# Reading an antibody interface with a Kazal-like domain

An arginine on a loop of our target meets both chains of an antibody, offering a positive charge, hydrogen bonds and a long side chain to lean against. The target is a Kazal-like domain-containing protein from Neopterygii, and the binder is an antibody Fv.

Target sequence: MWNFTQLTFVLLSVAVLARGASLPDGTTEADCSQYSMPMCPRNYEPVCGSDGTSYSNECMLCFENMEQKSDVHIRRKGEC

Starting design: VH: QITLKESGPTLVKPTQTLTLTCTFSGFSLPVSLITASWIRQPPGKALEWLASINWENEKYYNPSLKSRLTVTKDTSKNQVVLTMTNMDPVDTATYYCAREFGYFFRYWGQGTLVTVSS VL: DIQMTQSPSSLSTSVGDRVTITCRASQDIDIFVAWYQQKPGKAPKLLIYDARVRVSGVASRFSGSGSGTDFTFTISSLQPEDVATYFCQQTYDPRATFGQGTKLEIK

Computed backbone of the complex, before any changes:
């Protein structure tokens, strides 16, 4: 039987790896933990969201997810 | 539901001070962590930015109106307050509060018409 | 102080037509332009930022382009619900400045 420490490490490792990981539908979860809300950088490195919307960068996708309480994933780099 | 709501007097006499309050509701971040802005629009005319206050409590004012404007946050009430002194009939406008992203205004209140007249 | 010169001031056209509105900035502002729609008695609604990036939920018939000093806003096929005044705004400097607006009507 696994001890509590081993189960905690496995669960934490899975949660960490899920960020930025590929999803079954071919989209990727954005890595939103790297951004210091409430401000996004103003660089233009667009991403195409799973909602069909282009975002000026990953941070802006994260910001809209937070404010709209939505779960838009990255379909691909670049504009839709 | 995300909302911003302006409140304050709708009629002000010349020389009086206008105080408007914007109440933020439904946002994921409290007003202490966002940039809020005030914009006005005289009837049938262009929008004019007045003031902004950011998450670091830094304040920015329209240079042509700076001496008459004060913007503050009341974080306990999740509100932003605009004060404009020495009102004149040319200041008659709809006053909006807005939430600013990257210097653009993503969310707006419904606006309140302030008429300045004797 | 960055001035935004918007044209035309008004436009009357038919459902289904392509609509083009332009803004010129008094200096190079890179891609930093936003476009707003304002219906009578309502607050402005943000449609586009960074010259070309459509806000989530905004219909695909709305688009923007340009960089530097010259910017264009386009409605590919005008719909009845698009009757409004449209404004550009420079978003380059935190001291926001707006175009004078374009009143769009259907004949």
């Amino acid at each position: 039987m696994w001890n509590f420490t081993q189960l905690t490490f496995v669960l934490l490792s899975v949660a960490v790896l899920a960020r930025g990981a590929s999803l079954p539908d071919g989209t990727t979860e954005a890595d939103c933990s790297q951004y210091s809300m409430p401000m996004c950088p103003r660089n233009y490195e667009p991403v195409c969201g799973s909602d069909g919307t282009s975002y000026s960068n990953e941070c802006m996708l994260c910001f809209e997810n937070m404010e709209q309480k939505s779960d838009v994933h990255i379909r691909r780099k670049g504009e839709c | 539901q995300i909302t911003l709501k302006e409140s304050g007097p709708t009629l002000v006499k010349p020389t009086q001070t206008l105080t408007l309050t914007c109440t933020f509701s439904g946002f994921s971040l409290p007003v202490s962590l966002i940039t809020a802005s005030w914009i006005r629009q005289p009837p049938g005319k262009a929008l004019e930015w007045l003031a902004s206050i950011n998450w670091e409590n830094e304040k920015y004012y329209n240079p042509s109106l700076k001496s008459r404007l004060t913007v503050t946050k009341d974080t306990s009430k999740n509100q932003v307050v605009l004060t404009m002194t020495n009102m004149d009939p040319v200041d008659t406008a709809t006053y909006y509060c807005a939430r600013e992203f990257g210097y653009f205004f993503r969310y707006w209140g419904q606006g309140t018409l302030v008429t300045v007249s004797s | 102080d960055i001035q935004m010169t918007q044209s035309p001031s008004s436009l009357s056209t038919s459902v289904g037509d392509r609509v083009t509105i332009t803004c010129r900035a008094s200096q190079d502002i890179d891609i930093f332009v936003a476009w707003y729609q304002q219906k009578p008695g309502k607050a402005p609604k943000l449609l586009i930022y960074d010259a070309r990036v459509r806000v989530s939920g905004v219909a695909s018939r709305f688009s923007g382009s340009g960089s530097g000093t010259d910017f264009t806003f386009t409605i590919s096929s005008l719909q009845p619900e698009d009757v409004a005044t449209y404004f550009c705004q420079q978003t380059y400097d935190p001291r926001a400045t707006f175009g004078q607006g374009t009143k769009l009507e259907i004949k």

Every structure and binding outcome here is computed, and nothing has been measured. Numbering runs sequentially along each chain, without an antibody numbering scheme.

That arginine, target R42, pairs with light-chain D50. Elsewhere, the light chain covers a target strand around Y55, and the heavy chain lies along a helix bearing target M60, F63 and E67. We compare each mutant with the baseline, the best design so far.

## 1. Heavy-chain position 33

Heavy-chain L33 only grazes target P38. Can you tell me what L to D at position 33 does to affinity?

It leaves predicted affinity about unchanged, so we keep the baseline. Aspartate grazes P38 too, which suggests the position is too peripheral for its charge to matter.

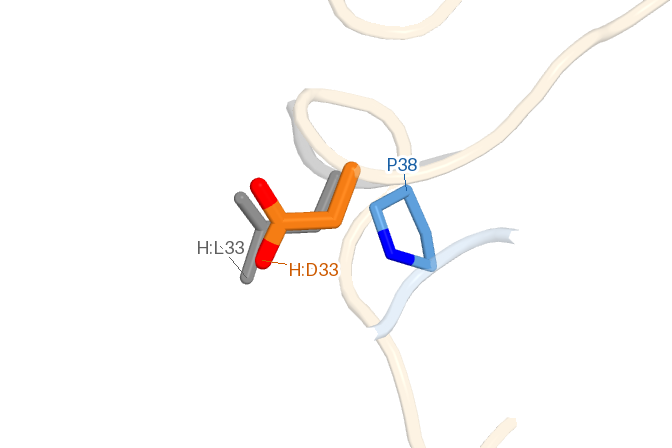
Heavy-chain L to D at position 33 is shown near target P38, with the old side chain gray, the new one orange and the target blue. In every panel, a dashed line is a polar contact in that particular model; the description keeps to bonds found in a majority of the models.

## 2. Heavy-chain positions 28 and 102

Heavy-chain S28 rests on target M66 and hydrogen-bonds to its backbone, while its own backbone bonds to target E67. The backbone of heavy-chain G102 bonds to target R42. Assume we introduce S to I at position 28 and G to Q at position 102. Is binding predicted to drop?

No, it is predicted to stay level, and neither replacement is kept. I28 loses the hydrogen bonds but lies against target M66 and K69. Q102 keeps its bond, packs against R42 and bonds to the backbone of target C40 and P41. Gains may offset losses, but we cannot separate them.

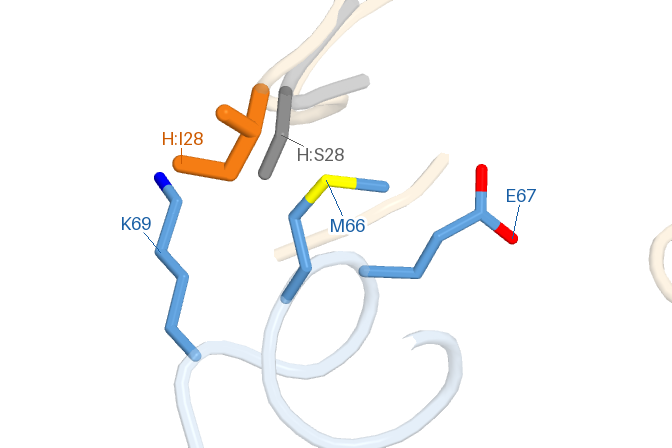
Heavy-chain S to I at position 28 appears with target M66, E67 and K69.

## 3. Light-chain position 53

Light-chain V53 sits against target Y55 and S56. Does V to N at position 53 give a stronger binder than the baseline, or a weaker one?

A far weaker one, by prediction, so valine stays. The mutant cannot be placed reliably on the target, leaving its contacts unknown. Plausibly, a polar amide is costly to bury where a nonpolar side chain fits.

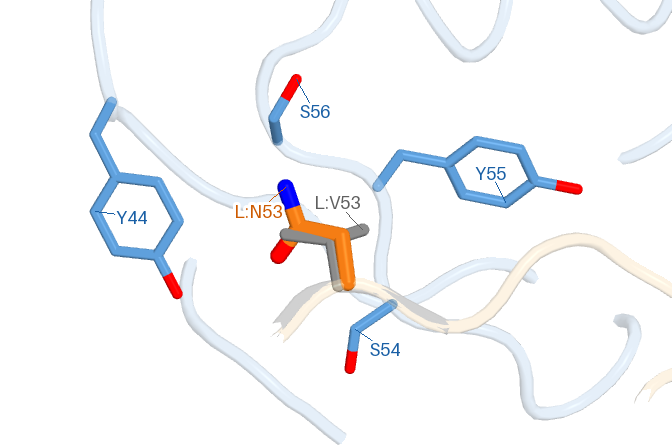
Light-chain V to N at position 53 is overlaid on the earlier design's pose, beside target Y44, S54, Y55 and S56.

## 4. Light-chain position 53 again

Take the same valine, against target Y55 and S56. Could you tell me whether V to F at position 53 improves affinity?

Yes, predicted affinity improves, and this mutant becomes the baseline. The ring keeps those neighbours and reaches target Y44, P46, S54 and E79, though light-chain I31 loses touch with Y44. A broad aromatic face probably covers this patch more fully than valine can.

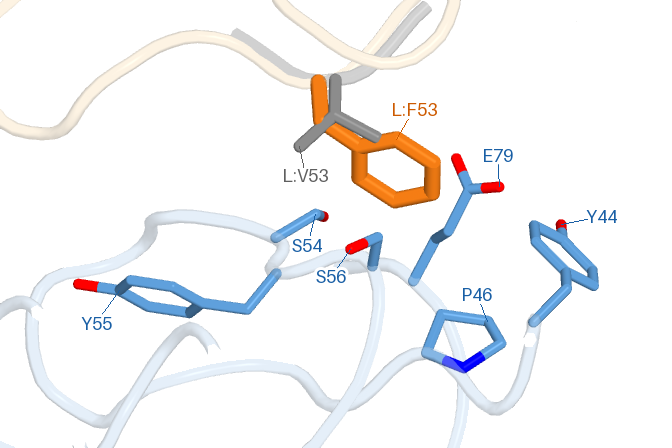
Light-chain V to F at position 53 appears among target Y44, P46, S54, Y55, S56 and E79.

## 5. Heavy-chain position 27

Heavy-chain F27 just brushes target E67. Is binding enhanced by F to N at position 27?

No, predicted binding is diminished, and we keep phenylalanine. N27 meets target K69 and heavy-chain F101 reaches E67, but heavy-chain S28 loses its packing and hydrogen bond with target M66. A hydrophobic residue at 27 may help hold this binder loop in shape.

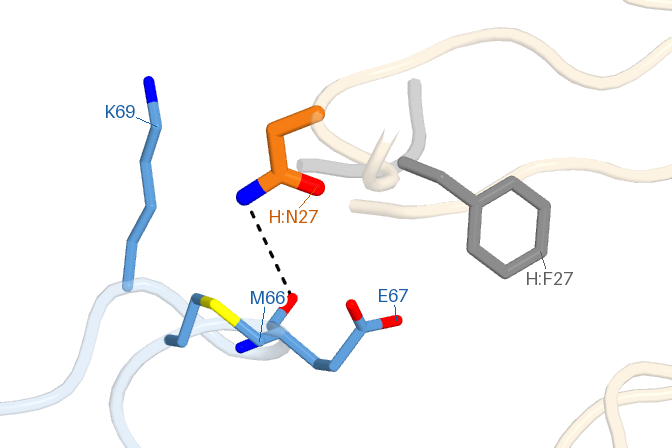
Heavy-chain F to N at position 27 is drawn with target M66, E67 and K69.

## 6. Light-chain position 92

Light-chain Y92 makes only glancing contact with target R42. What does Y to L at position 92 do to affinity?

Computed affinity hardly moves, and the baseline stands. Leucine is just as marginal to R42, so the ring seems to contribute little.

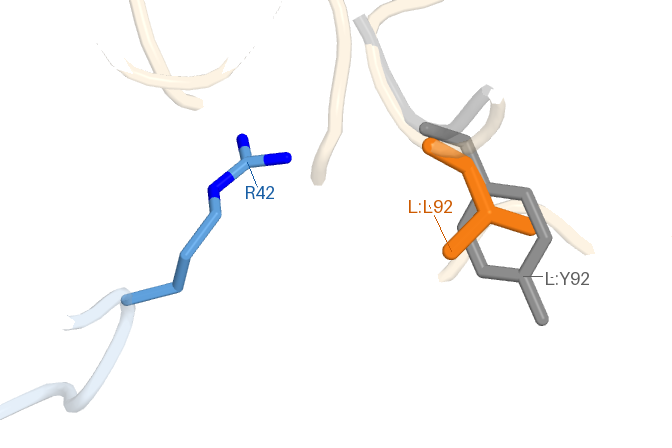
Light-chain Y to L at position 92 is shown beside target R42.

## 7. Heavy-chain position 101

In the current baseline, heavy-chain F101 nestles among target P38, M39, C40, M60 and F63. Suppose we make F to V at position 101. Is binding predicted to drop?

No, it is predicted to hold level, and the baseline keeps F101. Valine retains only M60 and F63, while heavy-chain Y107 gains contact with F63. Perhaps the helix contacts matter most, though the contacts alone do not explain so small a cost.

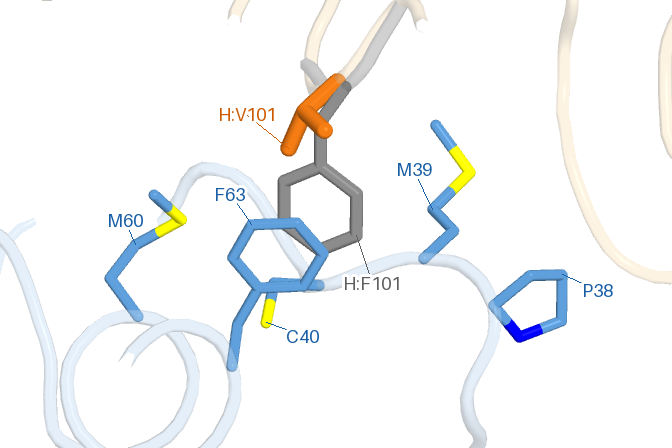
Heavy-chain F to V at position 101 appears among target P38, M39, C40, M60 and F63.

## 8. Heavy-chain position 102

Heavy-chain G102 holds target R42 through a backbone hydrogen bond. Which better describes the mutant with G to N at position 102, stronger or weaker?

Stronger, in the prediction, and it becomes the baseline. N102 keeps that bond, rests on target C40 and hydrogen-bonds to its backbone. Heavy-chain F101 gains target M37, and heavy-chain F104 gains target M60. The short amide may anchor the loop. Glutamine also reaches C40, without a net gain, but it is longer and comes with another replacement.

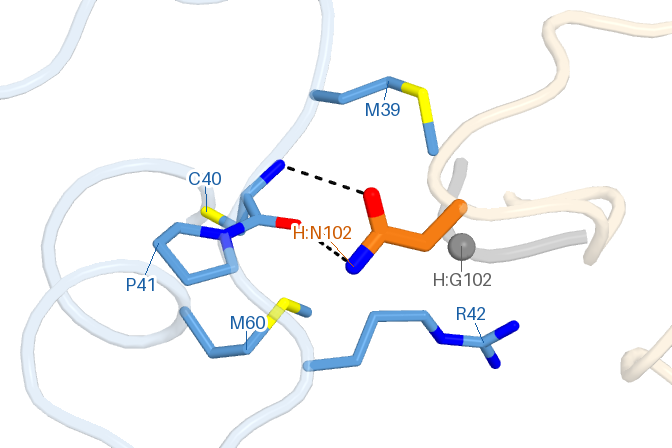
Heavy-chain G to N at position 102 is drawn with target M39, C40, P41, R42 and M60.

## 9. Heavy-chain position 104 and light-chain position 32

Heavy-chain F104 leans on target M60, and light-chain F32 on target R42. Would you say that F to L at position 104, with F to Y at position 32, improves affinity?

No, modelled affinity is steady, and neither is carried forward. L104 scarcely reaches M60, while Y32 adds a hydrogen bond to the R42 backbone. Light-chain R52 gains packing against target Y44, but heavy-chain R99 loses its salt bridge to target E67, and heavy-chain G26 its bond to target K69. These shifts may cancel.

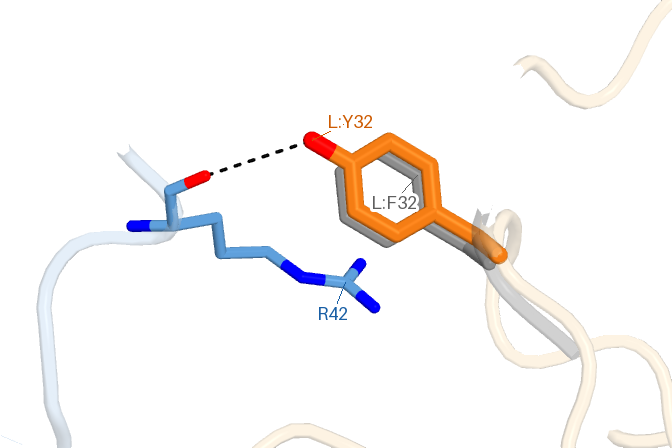
Light-chain F to Y at position 32 appears beside target R42.

## 10. Heavy-chain position 35

Heavy-chain T35 has no lasting contact with the target. Does T to S at position 35 enhance binding?

No, predicted binding is essentially unaltered, so threonine stays. Serine also stays clear, although heavy-chain N102 now packs against target R42. The missing methyl group apparently matters little.

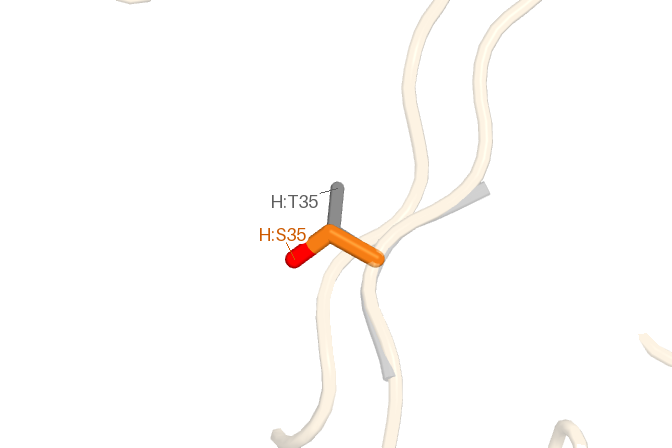
Heavy-chain T to S at position 35 is shown with no target residue near enough to draw.

## 11. Heavy-chain positions 31 and 107

Heavy-chain V31 makes no consistent target contact, while heavy-chain Y107 lies on target E67 and hydrogen-bonds to target Q68. What do V to I at position 31 and Y to S at position 107 do to affinity?

They raise predicted affinity, and both enter the baseline. Neither new side chain holds a target contact. Heavy-chain F27 settles onto E67, while heavy-chain S28 stops packing against target M66. The contacts do not explain the gain, and neither replacement can take the credit alone.

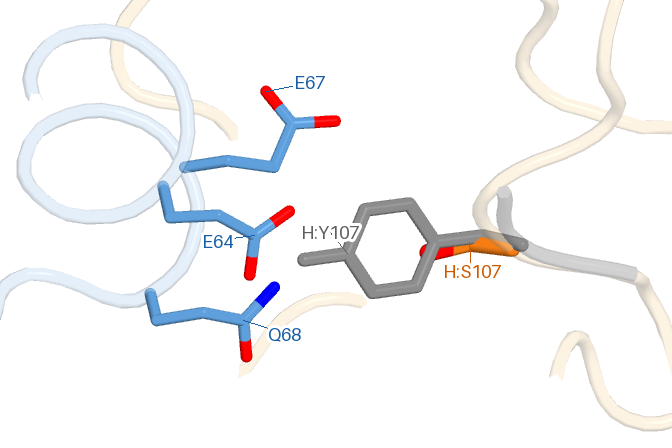
Heavy-chain Y to S at position 107 is drawn with target E64, E67 and Q68.

## 12. Heavy-chain position 102 and light-chain position 53

Heavy-chain N102 touches and hydrogen-bonds to target C40, and light-chain F53 covers target Y44, S54, Y55, S56 and E79. Assume N to P at position 102 and F to S at position 53. Is binding predicted to drop?

Yes, it is predicted to drop steeply, and the baseline stands. Proline meets target R42 but loses C40, and serine merely skims Y44, S54 and S56. Despite some new contacts elsewhere, heavy-chain F101 loses target M37 and heavy-chain F104 loses target M60. Each replacement removes a previously favoured side chain, so both may contribute.

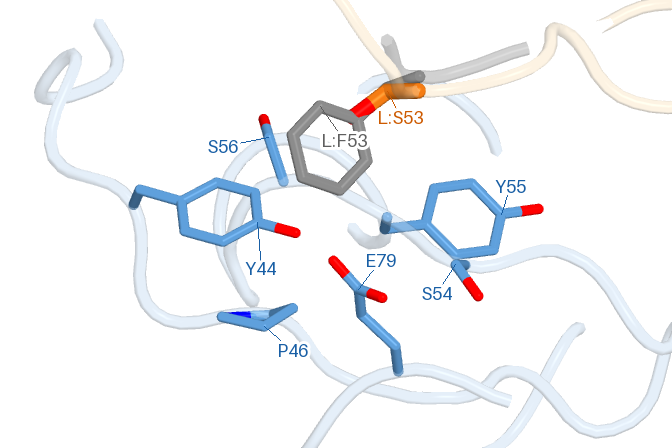
Light-chain F to S at position 53 appears among target Y44, P46, S54, Y55, S56 and E79.

## 13. Heavy-chain position 103

Heavy-chain Y103 hardly reaches target R42. Is the mutant with Y to F at position 103 a stronger binder or a weaker one?

Neither: it is predicted to bind equivalently, and tyrosine stays. Phenylalanine only brushes R42 as well, while heavy-chain N102 regains its backbone bond to that arginine. The hydroxyl looks dispensable.

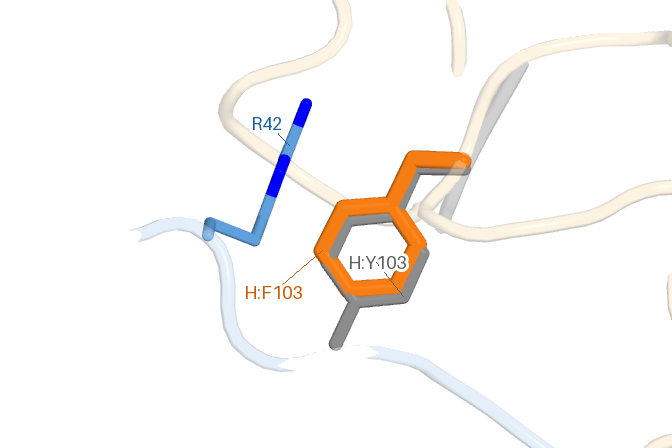
Heavy-chain Y to F at position 103 is shown near target R42.

## 14. Light-chain position 32

Light-chain F32 lies against target R42. Can you tell me whether F to Y at position 32, on its own, improves affinity?

No, computed affinity is steady, and we keep the baseline. Tyrosine rests on R42, this time without the extra hydrogen bond. The shared ring probably does the work.

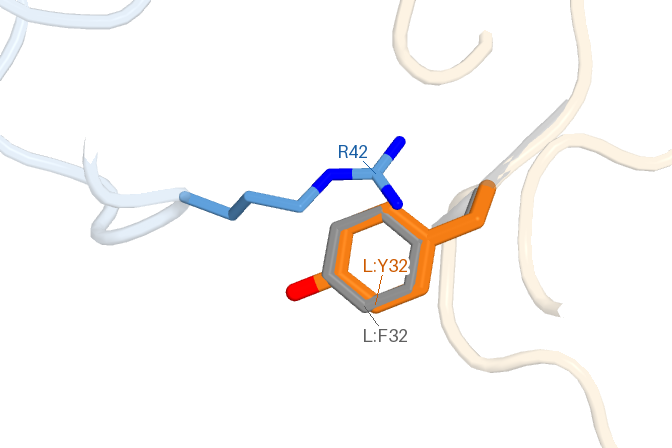
Light-chain F to Y at position 32 is drawn with target R42.

## 15. Heavy-chain position 27 again

Heavy-chain F27 now rests on target E67. Is binding enhanced by F to L at position 27?

No, it is predicted to be essentially unaltered, so F27 remains. Leucine makes no lasting target contact, and heavy-chain G26 loses its bond to target K69, but heavy-chain S28 regains packing against target M66. Set beside asparagine, this suggests that hydrophobic character matters more here than touching the target.

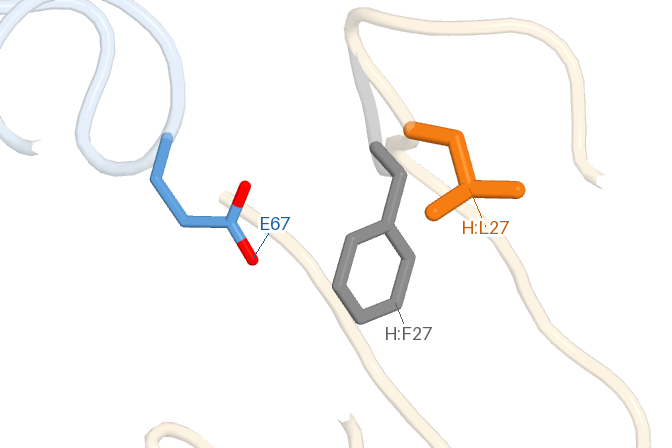
Heavy-chain F to L at position 27 appears near target E67.

## 16. Heavy-chain position 101 again

Heavy-chain F101 sits among target M37, P38, M39, C40, M60 and F63. What does F to W at position 101 do to affinity?

It lowers predicted affinity, and phenylalanine stays. Tryptophan touches the same residues and heavy-chain N102 gains a backbone bond to target R42, but heavy-chain I2 loses target E67. Since valine is tolerated, the larger ring may be crowding the site.

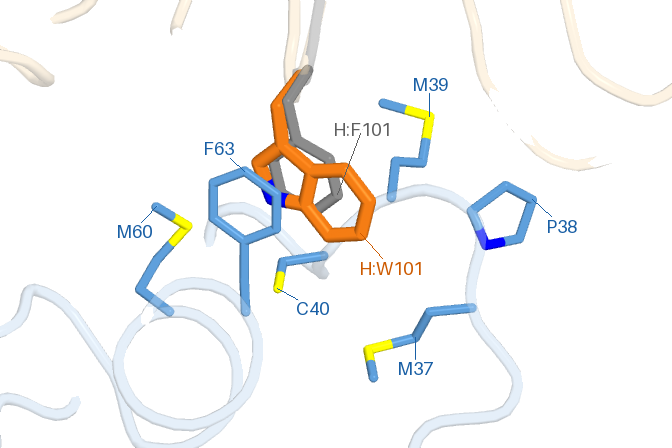
Heavy-chain F to W at position 101 appears among target M37, P38, M39, C40, M60 and F63.

## What this target wants

The best design is mutant 11, predicted to bind far better than the start, with a confidently modelled interface. It carries light-chain F53 and heavy-chain I31, N102 and S107.

Final design: VH: QITLKESGPTLVKPTQTLTLTCTFSGFSLPISLITASWIRQPPGKALEWLASINWENEKYYNPSLKSRLTVTKDTSKNQVVLTMTNMDPVDTATYYCAREFNYFFRSWGQGTLVTVSS VL: DIQMTQSPSSLSTSVGDRVTITCRASQDIDIFVAWYQQKPGKAPKLLIYDARFRVSGVASRFSGSGSGTDFTFTISSLQPEDVATYFCQQTYDPRATFGQGTKLEIK

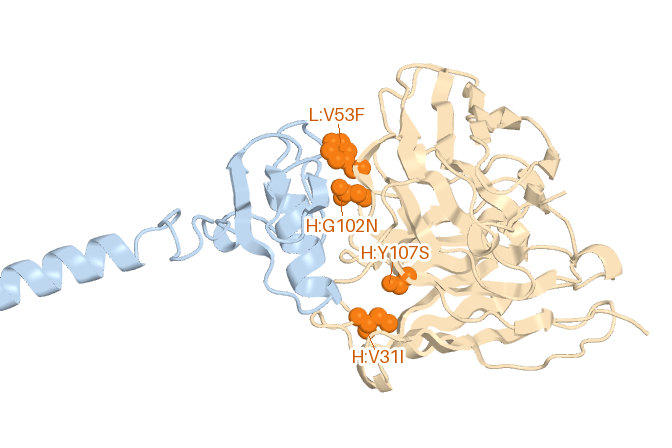
The whole final complex shows the target in pale blue, the binder in pale orange and the side chains that differ from the start as orange spheres.

The predictions favour an aromatic ring at light-chain 53, spread over target Y44 and the Y55 strand, and a short amide at heavy-chain 102, bonding to the backbone of target C40. They also favour a hydrophobic residue at heavy-chain 27 and one no larger than phenylalanine at heavy-chain 101, against target M60 and F63. Heavy-chain I31 and S107 are supported only as a pair.

Target R42 is held by light-chain D50, T91 and either aromatic ring tried at position 32. Salt bridges join heavy-chain R99 and R106 to target E67 and E64, and light-chain R52 to target E79, though no mutant replaces these charged residues.

For predicted binding, avoid small polar side chains at light-chain 53, asparagine at heavy-chain 27 and tryptophan at heavy-chain 101, and be wary of proline at heavy-chain 102.